# Nanobody mutations against a PadR-type transcription regulator

The starting design is a 113-residue nanobody (VHH) that the modelling cannot place reliably on its target, a PadR N-terminal domain-containing transcription regulator. All structures and binding changes here are computed, and none is confirmed by measurement.

Target sequence: MNGKISSDLLRGHTDTIVLKILMDGDSYGYEIYKKIIEKSEGVYELKEATLYSSFRRLEKDGNIISYWGDETLGGRRKYYKITPLGEDVYNLNKHDWEFAKKIIDKLL

Starting nanobody: DVQLQASGGGSVQAGGSLRLSCVASQNILIFQVMGWYRQVPGSQRERVALISDRSTIYAGSVEGRFTISRDNAKNSIYLQMNNLKPEDSAVYYCRAYNGGEYWGQGTQVTVSS

Predicted structure:
């Protein structure tokens, strides 16, 4: 897949994407970043600051929690875990996206 | 201290309707998400419907038959259940989130053939 997705089209979706990744298991920032790049085949233009802002917002809102992992070879990593609220927020946001996609497809 | 009071359960024949109510002890605008869950004995609670300030979602088995709604003035959410089926029989619970998680006590719904 070639090209880049405009930032206007990406706006407002980073939180939902992070939640989706965390539904598959606890993860840490660099791993989440890698998964987004790999799953989007590199066309999702993701800045580290945007990702860290997403983590802060999700944690402040109670959608994720964080903890330190001491068991890794690279020292401490900050892990994130989705909460039951975060799972519900993901499902609501995914439903909103699927509805919007259906309507936009009709208009284009 | 948040309390949720669920009511409106009862017995009904298949094809009938019931309306569940959940009243919160505090202003429900503080909750990011509210919803209804149900449980049959020996099973995990399953999500039935969720509501936020922007949208609703439903379990596939109830979509088109159940409607969740809010009344902010009465600090309440509702579940209108139409065309009820025996497999809808369960204890129904309301749930709310605002950084913490809160559950109401259950209300029994029994649908007979």
């Amino acid at each position: 897949m070639n090209g880049k997705i405009s930032s206007d089209l990406l706006r407002g979706h980073t939180d939902t994407i992070v939640l989706k990744i965390l539904m598959d298991g606890d993860s840490y920032g660099y791993e989440i970043y890698k998964k987004i790049i790999e799953k989007s085949e590199g066309v999702y233009e993701l800045k580290e600051a945007t990702l860290y802002s997403s983590f802060r917002r999700l944690e402040k809102d109670g959608n994720i929690i964080s903890y330190w992992g001491d068991e890794t070879l690279g020292g401490r990593r900050k892990y994130y875990k989705i909460t039951p609220l975060g799972e519900d927020v993901y499902n609501l946001n995914k439903h909103d996206w699927e509805f919007a996609k259906k309507i936009i497809d009709k208009l284009l | 201290d948040v309390q949720l009071q669920a009511s409106g359960g009862g017995s009904v024949q298949a094809g009938g309707s019931l309306r569940l109510s959940c009243v919160a002890s505090q202003n429900i605008l503080i909750f990011q998400v509210m919803g209804w869950y149900r449980q049959v004995p020996g099973s995990q609670r399953e999500r039935v419907a969720l509501i936020s300030d922007r949208s609703t979602i439903y379990a596939g088995s109830v979509e088109g038959r159940f409607t969740i709604s809010r009344d902010n003035a009465k600090n309440s959410i509702y579940l209108q259940m139409n065309n009820l089926k025996p497999e809808d029989s369960a204890v129904y619970y309301c749930r709310a989130y605002n950084g913490g998680e809160y559950w109401g006590q259950g209300t029994q719904v029994t649908v007979s053939s």

Numbering runs sequentially along each chain and follows no antibody scheme. Every mutation is in the binder, and each mutant is built from and compared with the best design so far, called the template.

## R54K and T56I

R54 and T56 lie in CDR2, with no assignable contacts while the template's pose is uncertain. If the binder is given R54K and T56I, it will likely bind the target worse. Lysine keeps the positive charge and isoleucine replaces a hydroxyl with hydrocarbon, but the mutant is also poorly placed, so neither can be blamed. The template stays.

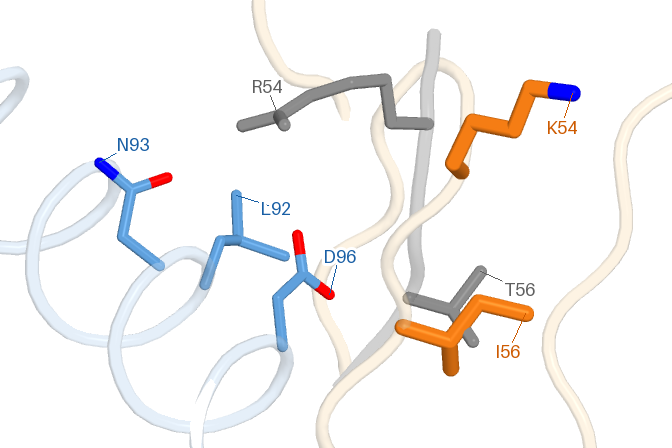
R54K and T56I with target L92, N93 and D96, showing old side chains in gray, new ones in orange and target residues in blue. Throughout, dashed lines are the polar contacts of just the one model drawn; only those that persist from model to model count as bonds in the text.

## Q32H and R95Q

Q32 in CDR1 and R95 in CDR3 have no established partners. In terms of binding the target, Q32H with R95Q presumably makes the binder inferior to the template. The pair adds an imidazole ring and removes a positive charge. Without a dependable pose, contacts cannot explain the result, and both mutations are dropped.

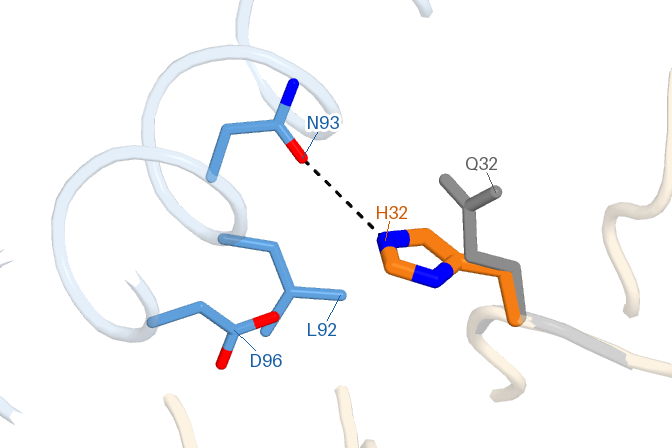
Q32H with target L92, N93 and D96, the old binder overlaid on the new pose.

## Q32G

Here Q32, its contacts still unknown, loses its side chain altogether. Introduced into this binder, Q32G is a predicted setback for binding. Glycine allows a loop more freedom, but the placement remains too uncertain to show whether that matters. The template keeps Q32.

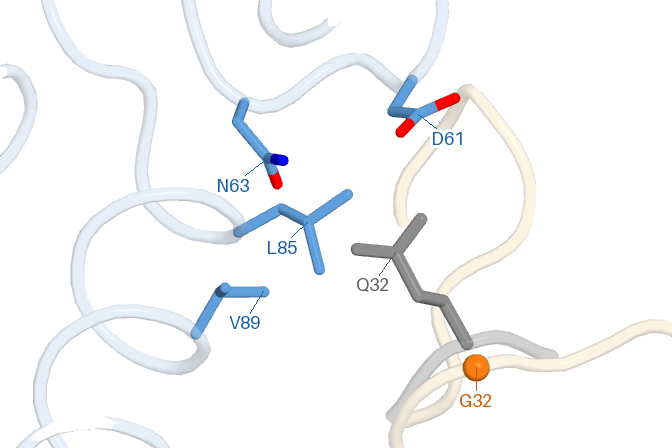
Q32G with target D61, N63, L85 and V89.

## L50Q

L50 is a hydrophobic CDR2 residue whose partners are likewise undefined. L50Q is expected to weaken binding. No trustworthy pose emerges, so it is only a guess that a polar amide serves less well than a nonpolar side chain here. Leucine is retained.

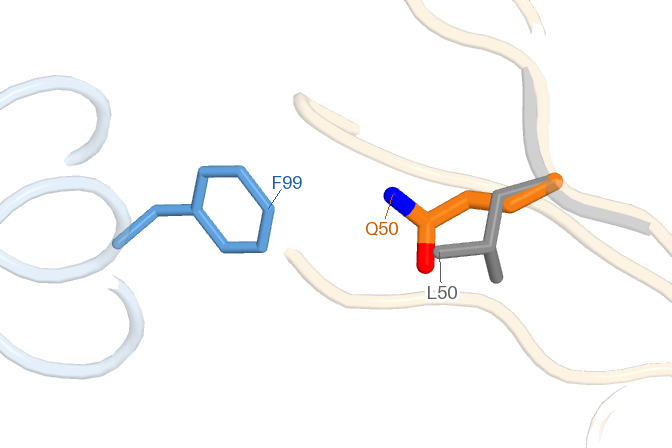
L50Q with target F99, the old binder overlaid on the new pose.

## R54I

This mutation swaps CDR2's charged R54, which has no known partner, for a branched hydrocarbon. Given R54I, the binder will likely bind the target worse. The pose is again unresolved. Since the earlier lysine mutant kept the charge and also fell behind, albeit alongside T56I, charge loss is not an established explanation. R54 stays.

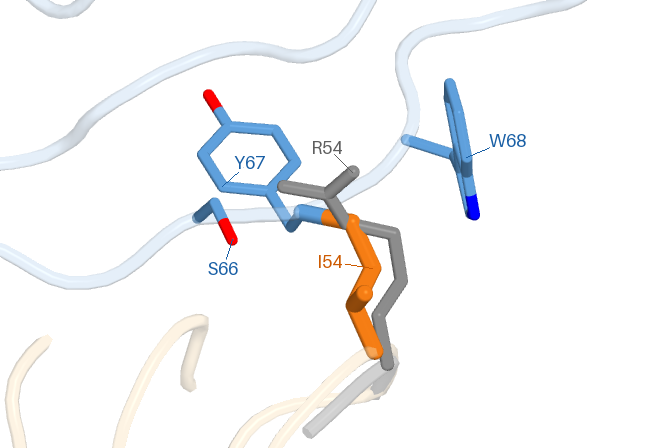
R54I with target S66, Y67 and W68, the old binder overlaid on the new pose.

## V33I and R95P

Neither V33 in CDR1 nor R95 in CDR3 can be tied to a target residue in this template. For target binding, V33I with R95P presumably leaves the binder inferior. Isoleucine adds a little bulk, while proline removes a charge and constrains the backbone. The mutant has no reliable pose to distinguish these effects, and it is set aside.

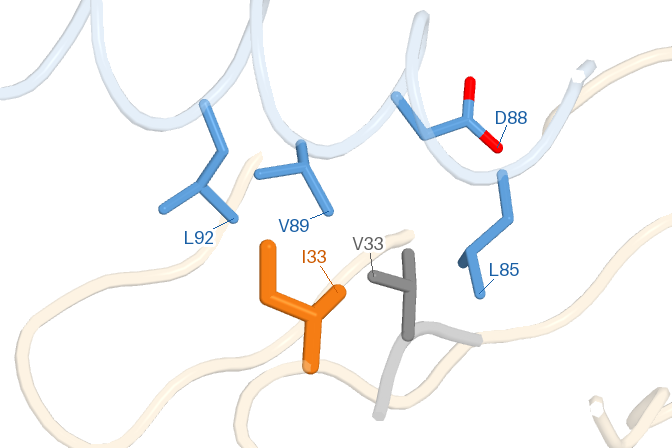
V33I with target L85, D88, V89 and L92.

## Y97T

Y97 is a large aromatic residue in CDR3, with no definable contacts. Introduced into this binder, Y97T is a predicted improvement for binding.

The nanobody now takes a credible pose on a helical stretch of the target. T97 rests against target P84 and L85 and hydrogen-bonds to target D88. Threonine plausibly suits this spot because it offers a methyl group for the nonpolar pair and a hydroxyl for the carboxylate, in much less space than tyrosine needs. This mutant becomes the template.

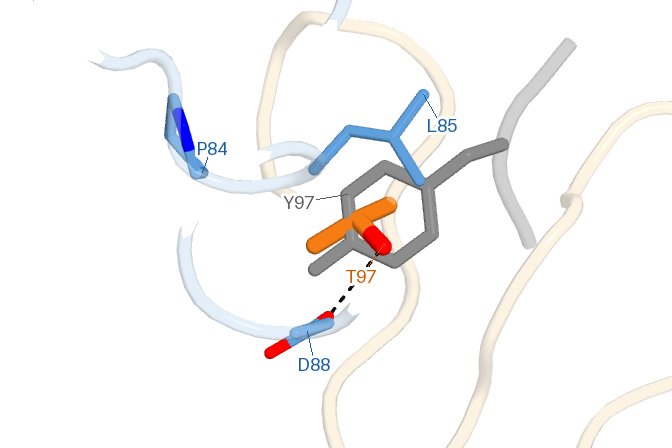
Y97T with target P84, L85 and D88.

## Y58H

Y58, in CDR2, makes no persistent contact with the target. Y58H is expected to leave binding about as it is. Histidine does not engage the target either, which probably explains why exchanging one ring for another matters little. The template keeps tyrosine.

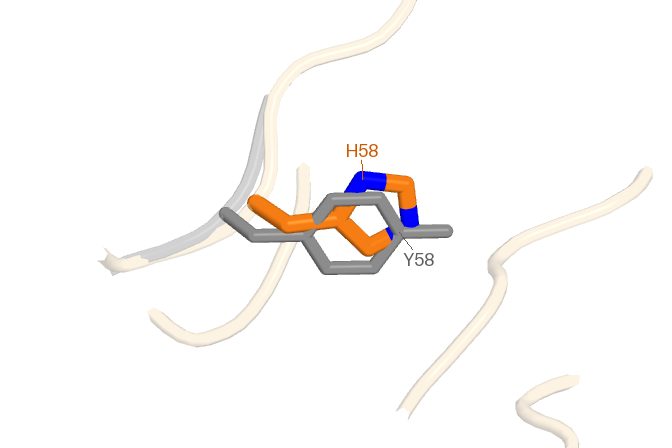
Y58H, with no target residue near enough to be drawn.

## G99V and G100N

In CDR3, G99 grazes target G62, T83, P84 and L85, while G100 has no lasting contact. If the binder is given G99V and G100N, it will likely bind the target better.

V99 brushes the same residues and N100 stays clear, so the contacts do not account for the gain. Replacing consecutive glycines may stiffen the loop, though neither mutation can be credited separately. Both enter the template.

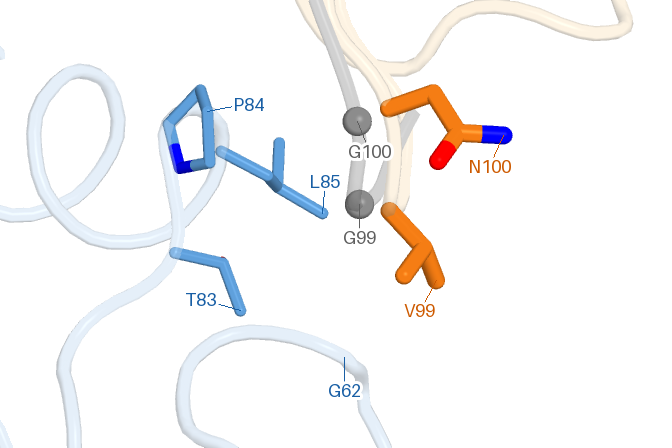
G99V and G100N with target G62, T83, P84 and L85.

## I57L

I57 in CDR2 lies against N91, L92 and H95 on the target helix. In terms of binding, I57L presumably makes the binder superior to the template. Leucine meets the same residues. It is equally large but branches farther from the backbone, so the inferred benefit is a better shape match to this surface. L57 is carried forward.

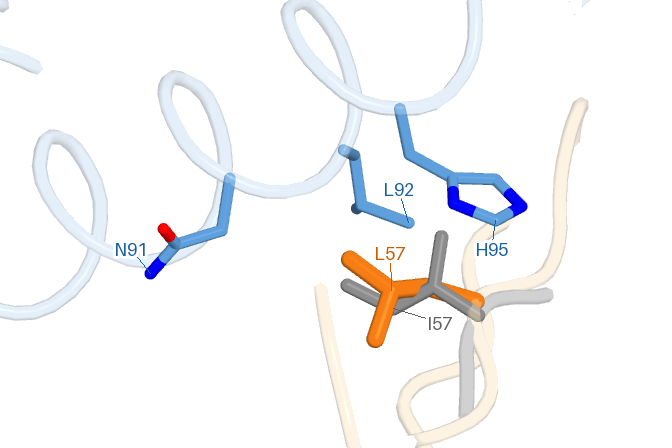
I57L with target N91, L92 and H95.

## Q32G on the current template

Q32 in CDR1 now sits against target L85. Introduced into this version of the binder, Q32G is a predicted improvement, and it joins the template.

G32 only skims L85, so the gain comes with less contact. Removing a polar side chain beside a leucine, or freeing the loop, may help the neighbours settle. Any such benefit depends on context, since the same mutation was unfavorable in the starting design, which had no defined pose.

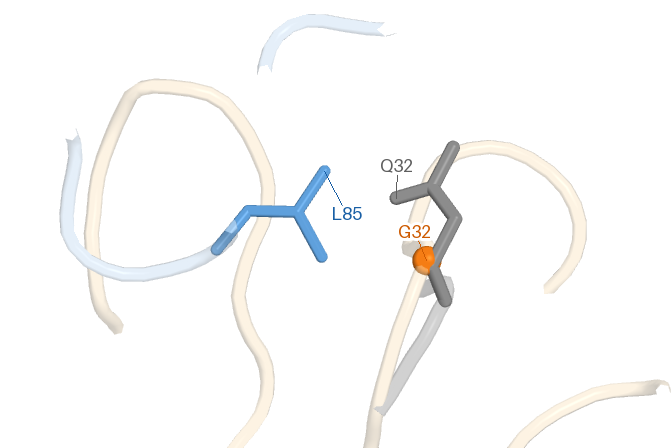
Q32G with target L85.

## L50M

L50 in CDR2 nestles against target D88 and L92. L50M is expected to leave binding essentially unchanged. Methionine keeps those contacts and also reaches target N91, with no evident benefit. The site seems to accept either flexible or branched hydrocarbon-rich side chains of about this size. The template retains leucine.

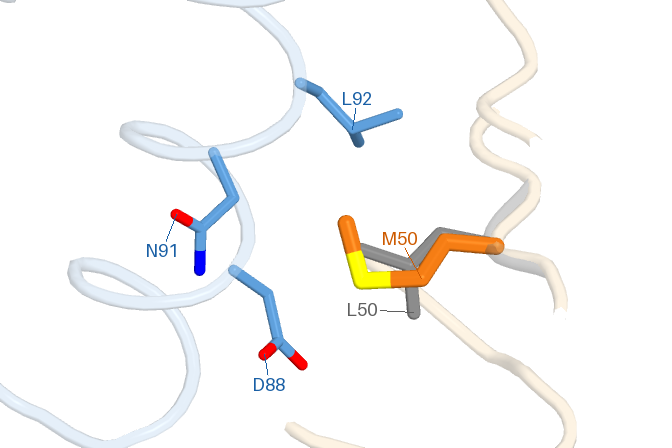
L50M with target D88, N91 and L92.

## T97P

T97 in CDR3 contacts target P84 and L85 and supplies a hydrogen bond to target D88. With T97P, the binder will likely bind the target far worse.

The reliable pose disappears. Proline has neither a hydroxyl nor a backbone NH, and its ring restricts the loop, so it probably cannot reproduce threonine's fit at D88. T97 stays.

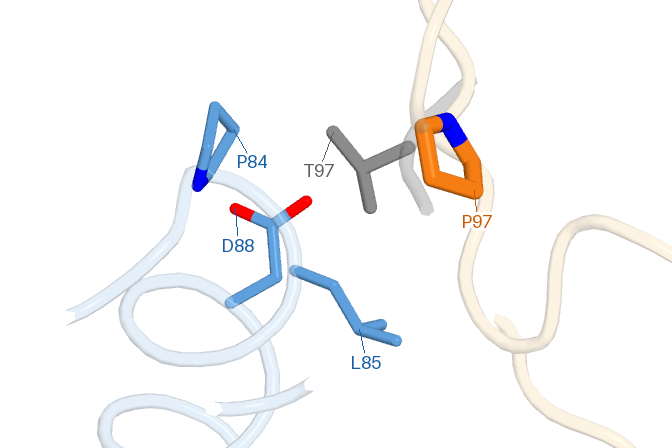
T97P with target P84, L85 and D88, the mutant overlaid on the template's pose.

## T97Y and V99R

T97 holds its contacts with target P84, L85 and D88, and its CDR3 neighbour V99 by now sits firmly against target G62 and T83. For binding, T97Y with V99R presumably makes the binder far inferior to the template.

The mutant can no longer be placed with confidence. Both replacements are bulkier and may crowd the site. Tyrosine at 97 also accompanied every earlier ill-defined pose, which makes it a suspect, but arginine's share cannot be separated. Neither is kept.

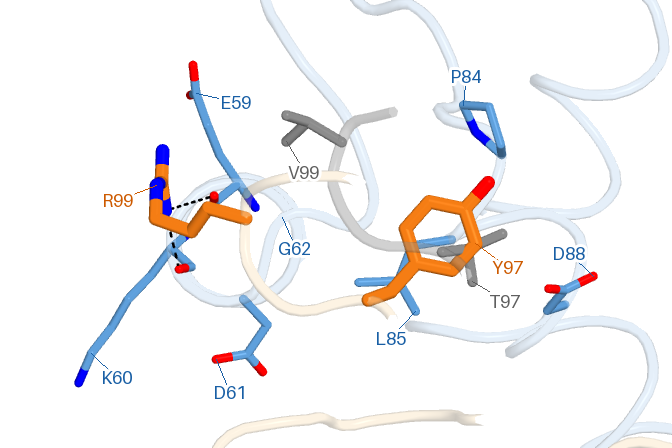
T97Y and V99R with target E59 to G62, P84, L85 and D88.

## L50F and Y58P

In CDR2, L50 leans on target D88 and L92, and Y58 now lightly touches target H95. Introduced together, L50F and Y58P are a predicted setback for binding.

F50 keeps leucine's partners, while P58 has no stable contact. The losses spread further: binder V33 leaves target L92, framework R47 leaves target N91, and binder S55 loses its hydrogen bond to target D96. The larger ring might push the surfaces apart, or proline might distort CDR2. The template stands.

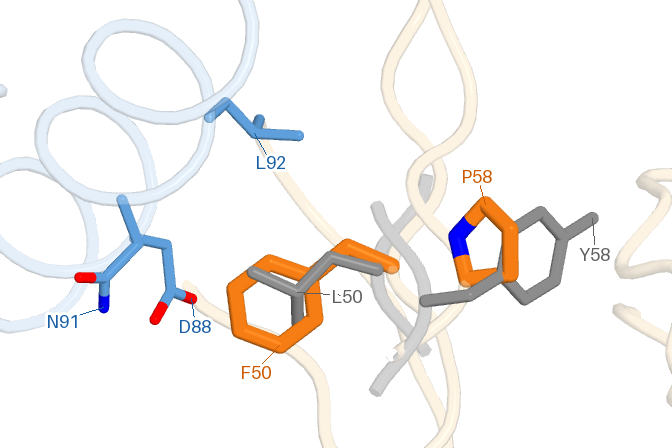
L50F and Y58P with target D88, N91 and L92.

## T56S

T56 in CDR2 makes glancing contact with target L92, H95 and D96. T56S is expected to make no real difference to binding. Serine still brushes L92 and H95 but no longer D96, suggesting that threonine's methyl group adds little at this edge of the interface. T56 is retained.

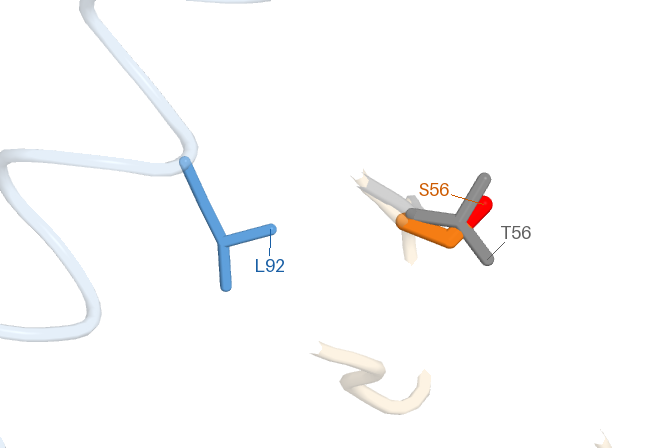
T56S with target L92.

## Final design

The best design overall carries Q32G, I57L, Y97T, G99V and G100N. It is predicted to bind far better than the starting nanobody, and its interface is modelled with confidence.

Final nanobody: DVQLQASGGGSVQAGGSLRLSCVASQNILIFGVMGWYRQVPGSQRERVALISDRSTLYAGSVEGRFTISRDNAKNSIYLQMNNLKPEDSAVYYCRATNVNEYWGQGTQVTVSS

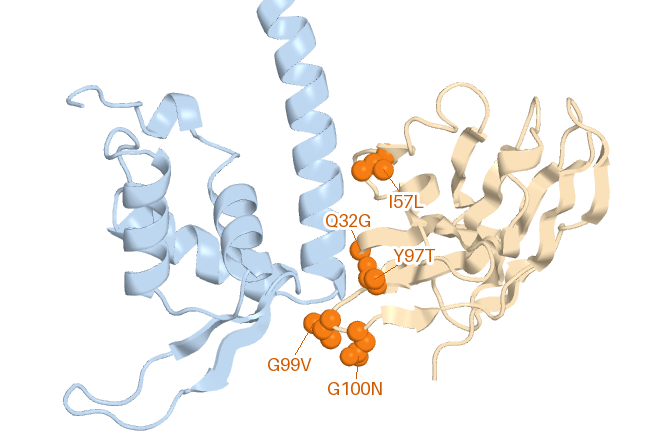
The whole final complex, with the target in pale blue, the binder in pale orange and side chains that differ from the start as orange spheres.

## What the target wants

The predictions favor covering the target's helical face from P84 to D96, along with loop residues G62 and T83. Target D88 is the polar focus, taking a hydrogen bond from binder T97 and a salt bridge from binder R95. Position 97 has the clearest preference, for a small side chain with a hydroxyl that also fits against target P84 and L85. Nearby, binder N98 forms a backbone-to-backbone hydrogen bond with L85, E101 lies against P84, and the compact V99 covers G62 and T83.

Around target L92, the models favor moderate-sized hydrophobic residues on the binder: valine at 33, leucine or methionine at 50, and leucine over isoleucine at 57. Binder R47 against target N91 and the hydroxyl-bearing S55, hydrogen-bonded to target D96, complete the interface. Glycine at 32 is preferred only in the later template, while positions 56 and 58 tolerate conservative swaps.

The predictions argue against proline or tyrosine at 97, and against pairing phenylalanine at 50 with proline at 58. Arginine at 99 and replacements for R95 are also suspect, although they appear only in double mutants. Above all, the models favor a close fit around target D88 and L92 over simply adding bulk or contacts.